Researcher: The target is a Mor transcription activator family protein from Candidatus Accumulibacter: MLPRFEDLDPETSNLVESFLPASALEMVRLIGLQAALLLIEHFGGTEVHFIREKETCFPRDFLALAKVIGTEKAAILAREYPEADRMYVPRCLKAMNALRNREIMALADKMIREKSRWKVYIDLARQYGTSTRTIQGILNGKGKRA

The starting antibody Fv is: VH: QVQLQQSRAELARPGASVKMSCKASGYTFTADRIQWVKQRPGQALEWIGYIIPSVDFIKNNQKFKDKATLTADKSSSTAYMQLSSLTSDDSAVYYCARQSLFYSYWGQGTTLTVSS VL: DIVLTQSPAILSVTPGDSVSLSCRASQSVDEDLHWYQQRSHESPRLLITYISSLKSGIPSRFSGNGSGTDFTLNINSVETEDFGMYFCQQDMYGLGTFGGGTKLEIK

A model of the two together, with the target as the first chain:
């Protein structure tokens, strides 16, 4: 499983879960919050196709999942999800916006100890693939809500 | 800033193959999707497919399944699209777009001209 | 396959006019409907994602609304820089489709 979302504090975890739709909460129940968030980040808005013609035969989509969440958790999804050969991964925009904004805020708090505020804006904008105006909006209070 | 640089314009003969590139710079995310889009002169955008380079996950428009092959090289942050068995209908501008849940960036386009 | 039908094909307006561009889907696309602008000789640019979410850096005179199969892009007080092509896109289940486009032109 990829090393991301492993250090979410309880406040952030509760906030993010409060915005997840029912289908994403089912993924959290099956594979845990960290793995569910990784799945949403990589595959949000896509349909993953499982082919279960043979118990040991995993299709290309399954292998892609396993690269993100590990083989064991990918197998749990392939076995337990309804709609035998298909799984839609919801985008979870409100939850993922809240998560991104809290990460940016936490990173900015650390970075301001070493850099000017403008340099922080530039570095975060590059890291998150966005504009400095967006970063400023998040840090100046726009990002406090999802 | 995020920049996508696409390869130069191509001139090809019918029946040939070409391989286009789309190189990203200015960011470090690996969860991105690289979308490819065709636009013939004066016509609408036509979706070809996308690749998620981090996990080699590909979705194609069925129309392009046998026409376009999508690949990527994570070490160089470059995506590739190979078009095979070229015909005059393949003459178009081809765009790559790098996107996530929150952003979308487009390359400048690569013009392909297929003529005898 | 999902078909997106945009209307009108051409919309001629004077700067300062407010306009609405229509996109109709052949079946429900839930919230997976996005709007792009393409000025002459430029790459497409994403304006609005998920029906109504305005992208960073896009002027607030742009807005989107709709649901299910019927979607609208609104431009309040068109400016000279707004002329060009507008496309809707759906990508439900990750399978993208573009509409045929609306050309917004002066006059």
């Amino acid at each position: 499983m990829l090393p991301r979302f492993e250090d979410l504090d309880p406040e952030t975890s509760n906030l993010v879960e409060s915005f997840l739709p029912a289908s994403a909460l089912e993924m959290v129940r099956l594979i845990g919050l960290q793995a569910a968030l990784l799945l949403i980040e990589h595959f949000g808005g896509t349909e993953v196709h499982f082919i279960r013609e043979k118990e040991t035969c995993f299709p290309r989509d399954f292998l892609a999942l396993a690269k993100v969440i590990g083989t064991e958790k990918a197998a749990i999804l392939a076995r337990e999800y309804p709609e035998a050969d298909r799984m839609y991964v919801p985008r979870c925009l409100k939850a993922m916006n809240a998560l991104r904004n809290r990460e940016i805020m936490a990173l900015a708090d650390k970075m301001i100890r070493e850099k000017s505020r403008w340099k922080v804006y530039i570095d975060l904008a590059r890291q998150y693939g966005t504009s400095t105006r967006t970063i400023q909006g998040i840090l100046n209070g726009k990002g406090k809500r999802a | 800033q995020v920049q996508l640089q696409q390869s130069r314009a191509e001139l090809a003969r019918p029946g040939a193959s070409v391989k286009m590139s789309c190189k990203a710079s200015g960011y470090t995310f690996t969860a991105d999707r690289i979308q490819w889009v065709k636009q013939r002169p004066g016509q609408a955008l036509e979706w070809i497919g996308y690749i998620i380079p981090s996990v080699d996950f590909i979705k194609n428009n069925q129309k392009f399944k046998d026409k376009a092959t999508l690949t990527a090289d994570k070490s160089s942050s470059t995506a590739y699209m190979q078009l095979s068995s070229l015909t005059s209908d393949d003459s178009a501008v081809y765009y790559c777009a790098r996107q996530s849940l929150f952003y979308s960036y487009w390359g400048q386009g690569t013009t392909l001209t297929v003529s005898s | 396959d999902i078909v997106l039908t945009q209307s009108p094909a051409i919309l001629s307006v004077t700067p300062g006019d407010s306009v609405s561009l229509s996109c109709r889907a052949s079946q429900s696309v839930d919230e997976d409907l996005h709007w792009y602008q393409q000025r002459s000789h430029e790459s497409p640019r994403l304006l609005i994602t998920y029906i109504s979410s305005l992208k960073s850096g896009i002027p607030s005179r742009f807005s989107g609304n709709g649901s299910g199969t019927d979607f609208t892009l609104n431009i309040n007080s068109v400016e000279t820089e707004d002329f060009g092509m507008y496309f809707c896109q759906q990508d439900m289940y990750g399978l993208g489709t573009f509409g045929g486009g609306t050309k917004l032109e002066i006059k």

Modeller: Every structure here is predicted, and every verdict on binding comes from scoring those modelled interfaces, not from measurement.

Researcher: Number each chain sequentially, with H: for heavy, L: for light and no prefix for the target. What does H:S54Y+H:F57L do?

Modeller: It ranks far lower than the start, which remains our reference. In CDR-H2, H:S54 originally grazes H42, while H:F57 packs against F43, D61 and A64. The mutant has no reliable pose. Tyrosine may crowd the site, or leucine may cover it less well than a ring, but the pair cannot separate these effects.

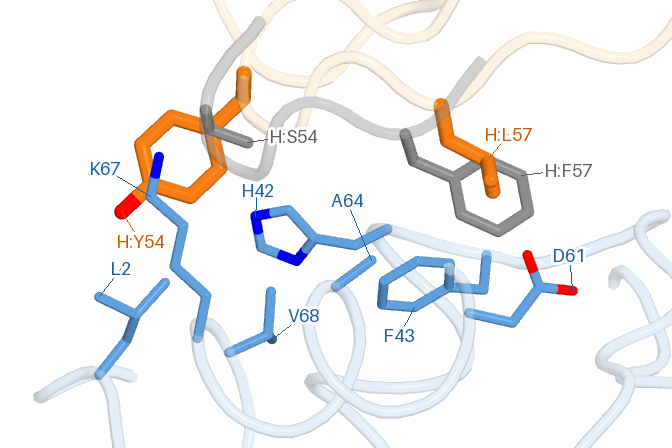
H:S54Y and H:F57L, with old side chains gray, new ones orange and target residues, including H42, F43, D61 and A64, blue. These views use one predicted model apiece and draw its polar contacts as dashes; the text goes by what most predictions agree on, which may be fewer bonds.

Researcher: How about H:Y50H+L:D32E?

Modeller: It ranks about level, so neither mutation is kept. Position H:50 in CDR-H2 only brushes T46 with either ring. In CDR-L1, the longer glutamate keeps the salt bridge to R91, packs against it and hydrogen-bonds to Y88, without any net predicted gain for the pair.

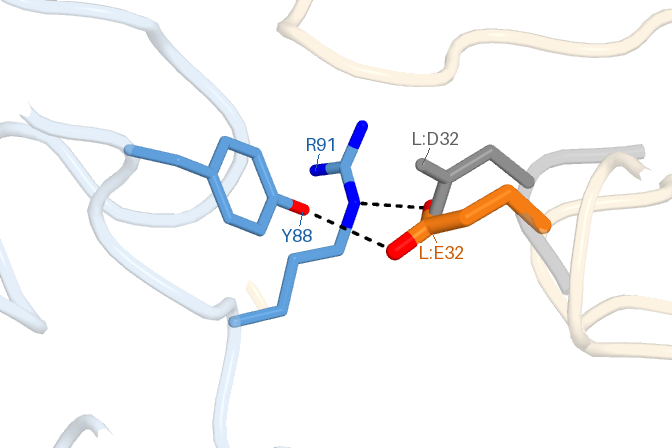
L:D32E beside target Y88 and R91.

Researcher: What happens with L:S53N?

Modeller: The predicted effect is neutral, and the reference stands. Neither small polar side chain makes steady target contact from this CDR-L2 position. Elsewhere, H:Y27 gains packing against R126, to no evident benefit.

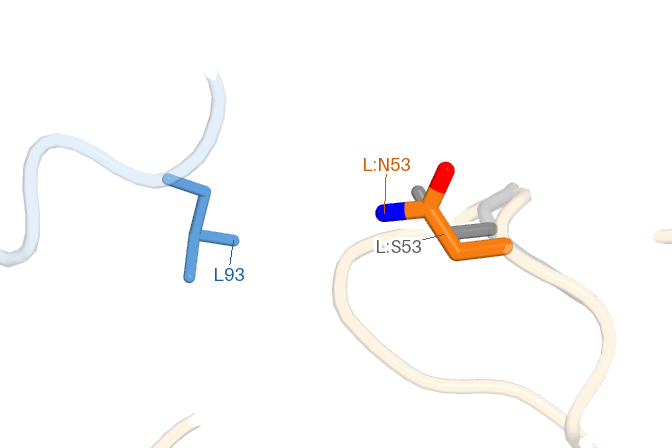
L:S53N near target L93.

Researcher: And H:R33N+H:S54N?

Modeller: That mutant is far inferior by the score and is dropped. In the reference, H:R33 of CDR-H1 hydrogen-bonds to the G44 backbone despite lying near the like-charged R91, and H:S54 skims H42. The mutant cannot be placed with confidence. Asparagine may be too short to reach that backbone, although the change at H:54 could also be responsible.

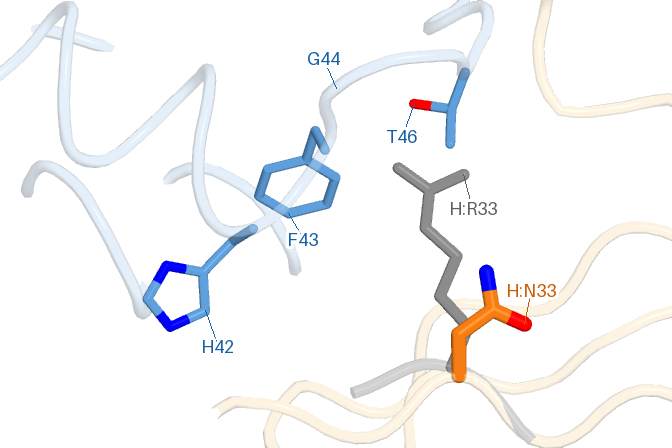
H:R33N with target H42, F43, G44 and T46.

Researcher: What does L:G96S do in CDR-L3?

Modeller: It is expected to help, and this mutant becomes the reference. Neither glycine nor serine holds a target contact. However, nearby L:Y93 gains a backbone-to-backbone hydrogen bond with G45, and H:V55 gains packing against V68. Serine allows fewer backbone conformations than glycine, so it may act indirectly by steadying the loop.

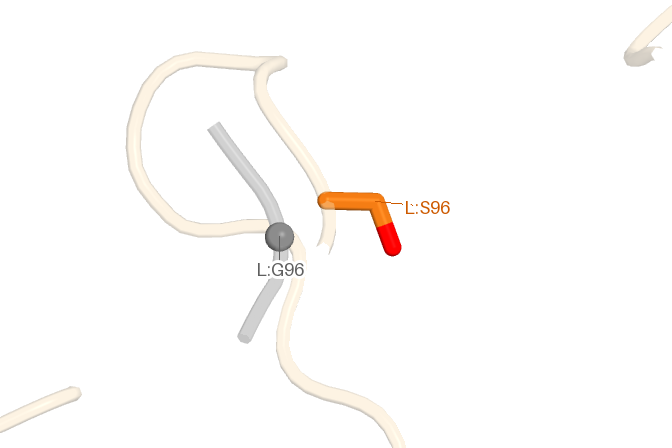
L:G96S, with no target residue close enough to draw.

Researcher: Where does H:V55D+L:D32Q land?

Modeller: Far below the reference, which stays. H:V55 in CDR-H2 sits against F43, A64, K67 and V68, and L:D32 pairs with R91. No dependable pose emerges for the mutant. It puts a charge on a largely nonpolar patch and removes the charge needed for a salt bridge, and either could be costly.

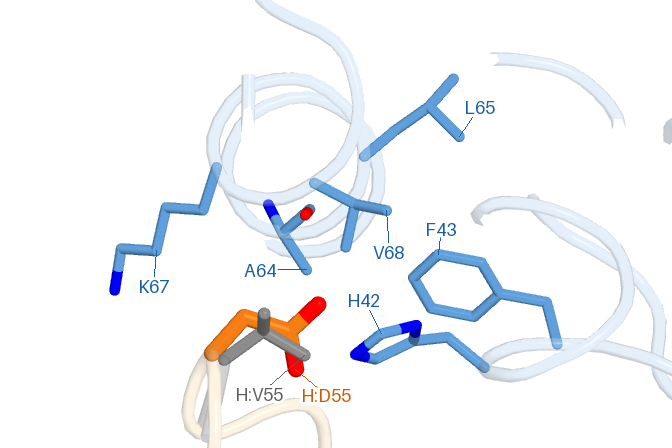
H:V55D, laid onto the earlier design's pose, near target F43, A64, K67 and V68.

Researcher: What about H:I52L?

Modeller: The ranking is essentially unchanged, so isoleucine stays. Both isomers pack against H42 and F43 from CDR-H2, suggesting that this spot tolerates either branching pattern. A hydrogen bond also appears between L:S56 and T134, without lifting the result.

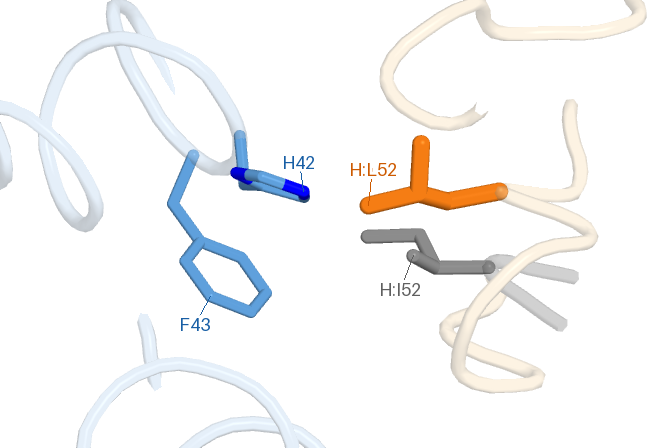
H:I52L against target H42 and F43.

Researcher: How does H:Q99E+L:D32E compare?

Modeller: Its predicted effect is negative, and it is set aside. Position H:99 in CDR-H3 has no steady target contact before or after. L:E32 keeps the R91 salt bridge and adds packing there, but L:D91 loses its backbone hydrogen bond to that arginine, while L:S56 gains a bond to T134. Since L:D32E was tolerated in another pair, the new charge at H:99 is a suspect, though it is never tested alone.

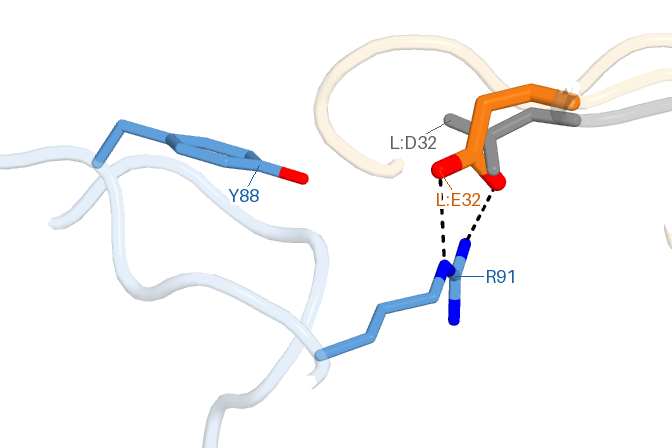
L:D32E with target Y88 and R91.

Researcher: Take H:F102Y+L:Y93Q.

Modeller: This pair is expected to hurt, so the reference holds. In CDR-H3, tyrosine retains the phenylalanine's packing on R100 and also reaches Y128. In CDR-L3, glutamine preserves the backbone bond to G45 and the contact with Y88, but loses the packing on E47. Giving up that broad ring may outweigh the added contact, or the new hydroxyl at H:102 may itself be unfavorable.

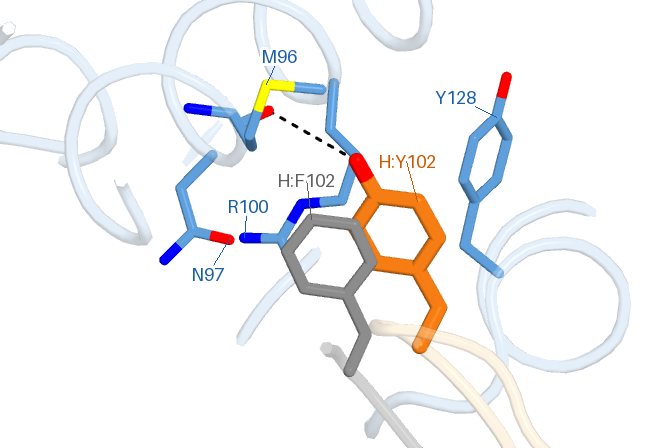
H:F102Y among target M96, N97, R100 and Y128.

Researcher: What comes of H:R33L+H:L101I?

Modeller: It ranks much lower and is discarded. In the reference, H:R33 hydrogen-bonds to the backbones of H42 and G44, and H:L101 in CDR-H3 rests on M96. The mutant's placement is too uncertain to read contacts from. A leucine side chain cannot make those bonds, and both mutants lacking H:R33 fare badly. That suggests the arginine matters, though each carries a second mutation.

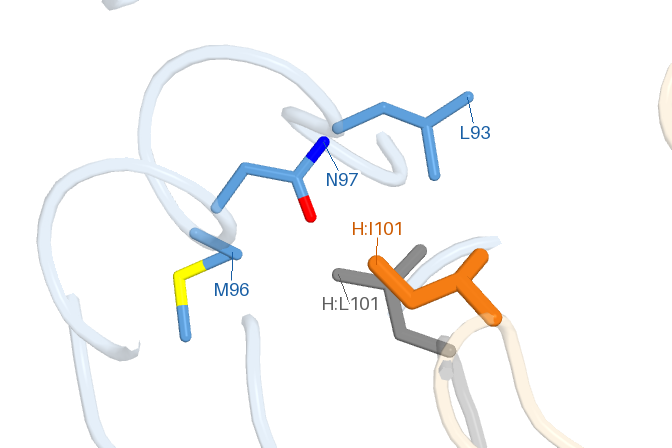
H:L101I, laid onto the earlier design's pose, near target L93, M96 and N97.

Researcher: And H:Y105D, at the end of CDR-H3?

Modeller: It is comparable by the score and is not carried forward. The tyrosine only grazes G129 in this reference, and aspartate has no lasting contact, so there seems little to lose. Elsewhere, R60 gains a salt bridge and a backbone hydrogen bond with H:D56, plus packing with H:I58, yet the ranking holds still.

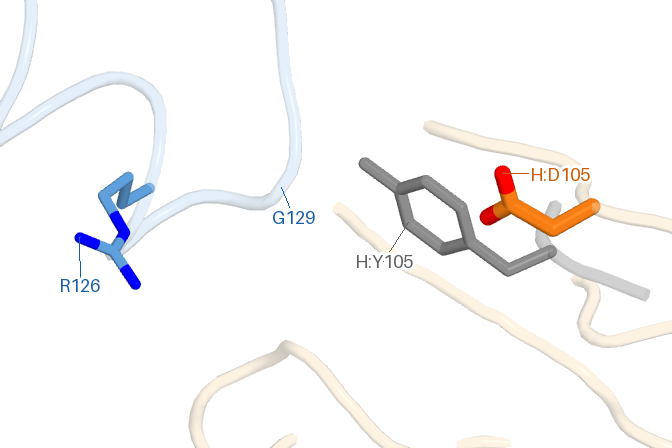
H:Y105D near target R126 and G129.

Researcher: What is the prediction for H:V55I+L:S53N?

Modeller: It is superior by the score, and both mutations enter the reference. Isoleucine meets the same F43, A64, K67 and V68 as valine, and neighboring H:D56 gains a salt bridge to K67. L:N53 makes no steady contact. Because L:S53N alone was neutral on an earlier reference, the likelier cause is isoleucine's extra carbon filling the patch more snugly.

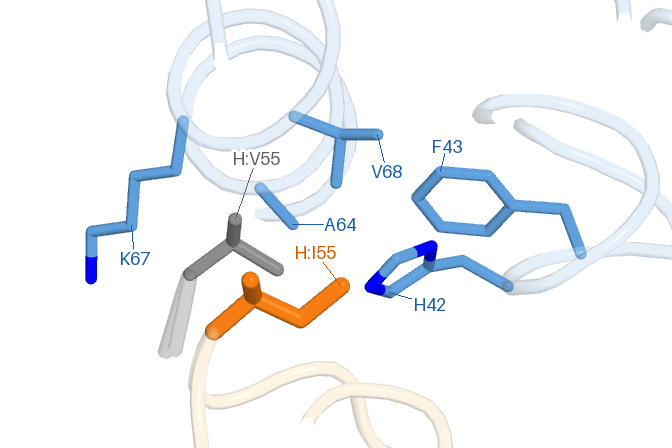
H:V55I with target F43, A64, K67 and V68.

Researcher: How does H:Y103V+L:Y50E fare?

Modeller: The predicted effect is strongly negative, and neither is adopted. H:Y103 in CDR-H3 packs on Y128 and G129, which valine hardly reaches. L:Y50 in CDR-L2 hydrogen-bonds to R91 and packs on both R91 and L93. Glutamate forms a salt bridge to R91 but packs only on L93. H:F29 also loses Q127 and Y128, and H:I55 loses A64. The added charge pair apparently cannot repay the loss of two rings.

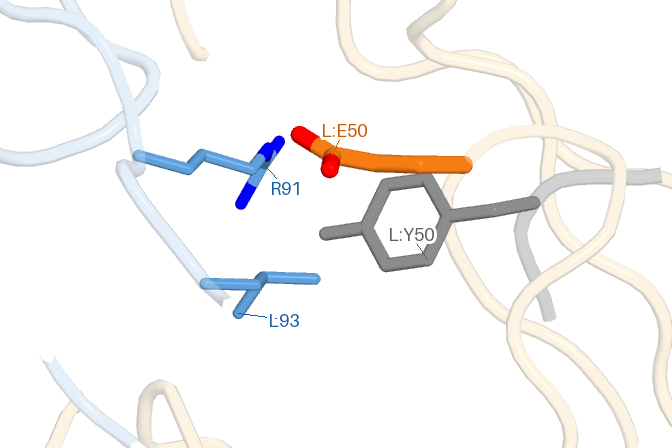
L:Y50E beside target R91 and L93.

Researcher: What about H:F29S+H:S100N?

Modeller: It ranks higher and takes over as the reference. H:F29 in CDR-H1 packs against Q127 and Y128, whereas serine has no steady contact. Position H:100 in CDR-H3 has none with either residue. The contacts do not explain the gain, and neither mutation can be credited alone.

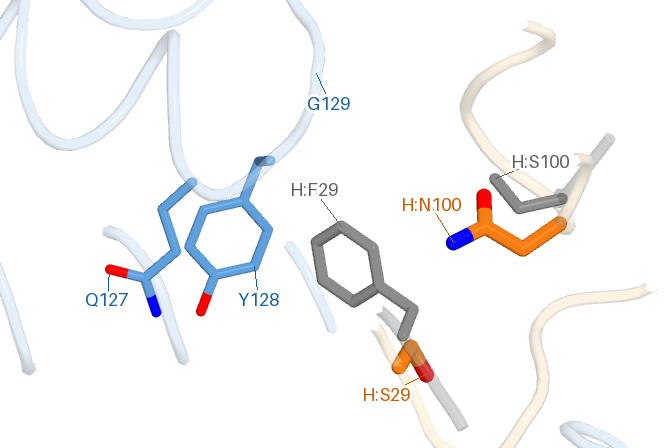
H:F29S and H:S100N near target Q127, Y128 and G129.

Researcher: What does L:Y50W do?

Modeller: It is expected to make little difference, so tyrosine is retained. Tryptophan keeps the packing on R91 and L93 but lacks the hydrogen bond to R91. An aromatic face may matter more here than the hydroxyl, or the larger ring may compensate for it.

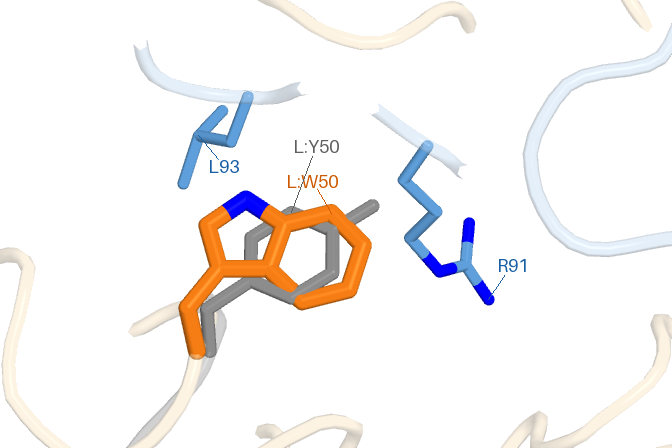
L:Y50W against target R91 and L93.

Researcher: And H:K59Y?

Modeller: It is inferior by the score, leaving the reference in place. From CDR-H2, lysine hydrogen-bonds to the E47 backbone, while tyrosine makes only glancing contact with T46 and E47. A flexible, positively charged donor probably suits this strand, with acidic residues nearby, better than a rigid ring.

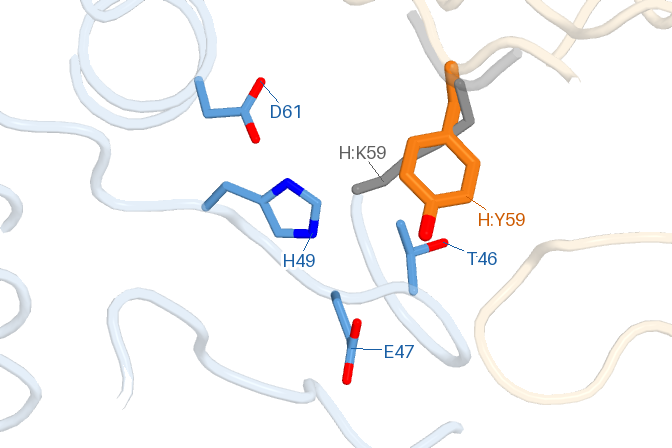
H:K59Y with target T46, E47, H49 and D61.

Researcher: Which design is best overall?

Modeller: The one carrying H:F29S+H:V55I+H:S100N+L:S53N+L:G96S. It ranks far higher than the start and has a confidently predicted interface. Its sequence is: VH: QVQLQQSRAELARPGASVKMSCKASGYTSTADRIQWVKQRPGQALEWIGYIIPSIDFIKNNQKFKDKATLTADKSSSTAYMQLSSLTSDDSAVYYCARQNLFYSYWGQGTTLTVSS VL: DIVLTQSPAILSVTPGDSVSLSCRASQSVDEDLHWYQQRSHESPRLLITYISNLKSGIPSRFSGNGSGTDFTLNINSVETEDFGMYFCQQDMYGLSTFGGGTKLEIK

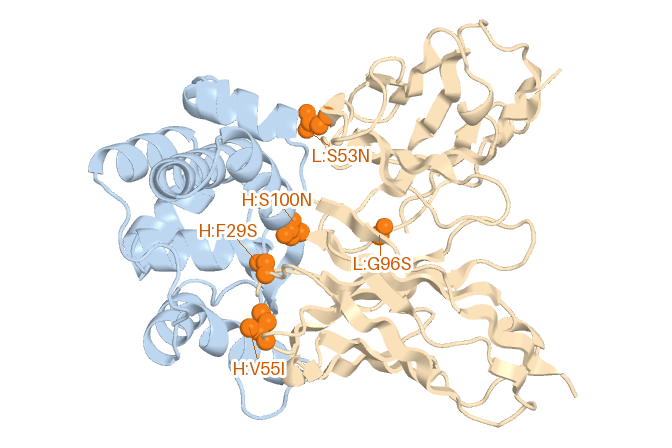
The final complex, with the target pale blue, the binder pale orange and side chains that differ from the start as orange spheres.

Researcher: What does this target want from a binder?

Modeller: The predictions favor nonpolar cover for the helical patch around F43, A64 and V68, supplied by a branched aliphatic residue at H:55 and the ring of H:F57. Beside it, they favor hydrogen bonds to the target backbone: H:R33 to H42 and G44, H:K59 to E47, and the L:G94 backbone to G45. Serine at L:96 is preferred to glycine, perhaps for loop support.

Target R91 is held by two acids, L:D32 and L:D91, and an aromatic at L:50, where tyrosine and tryptophan rank alike. Further packing comes from H:L101 on L93 and M96, H:F102 on N97 and R100, H:Y103 on Y128 and G129, and L:Y93 on Y88.

The predictions argue against tyrosine at H:59. More tentatively, because these mutations come in pairs, they discourage replacing H:R33, putting a charge at H:55 or H:99, neutralizing L:D32, and trading the rings at H:57, H:103, L:50 or L:93 for nonaromatic side chains. Extra contacts alone often bring no predicted gain, so the favored course is to preserve these anchors and refine the fit around them.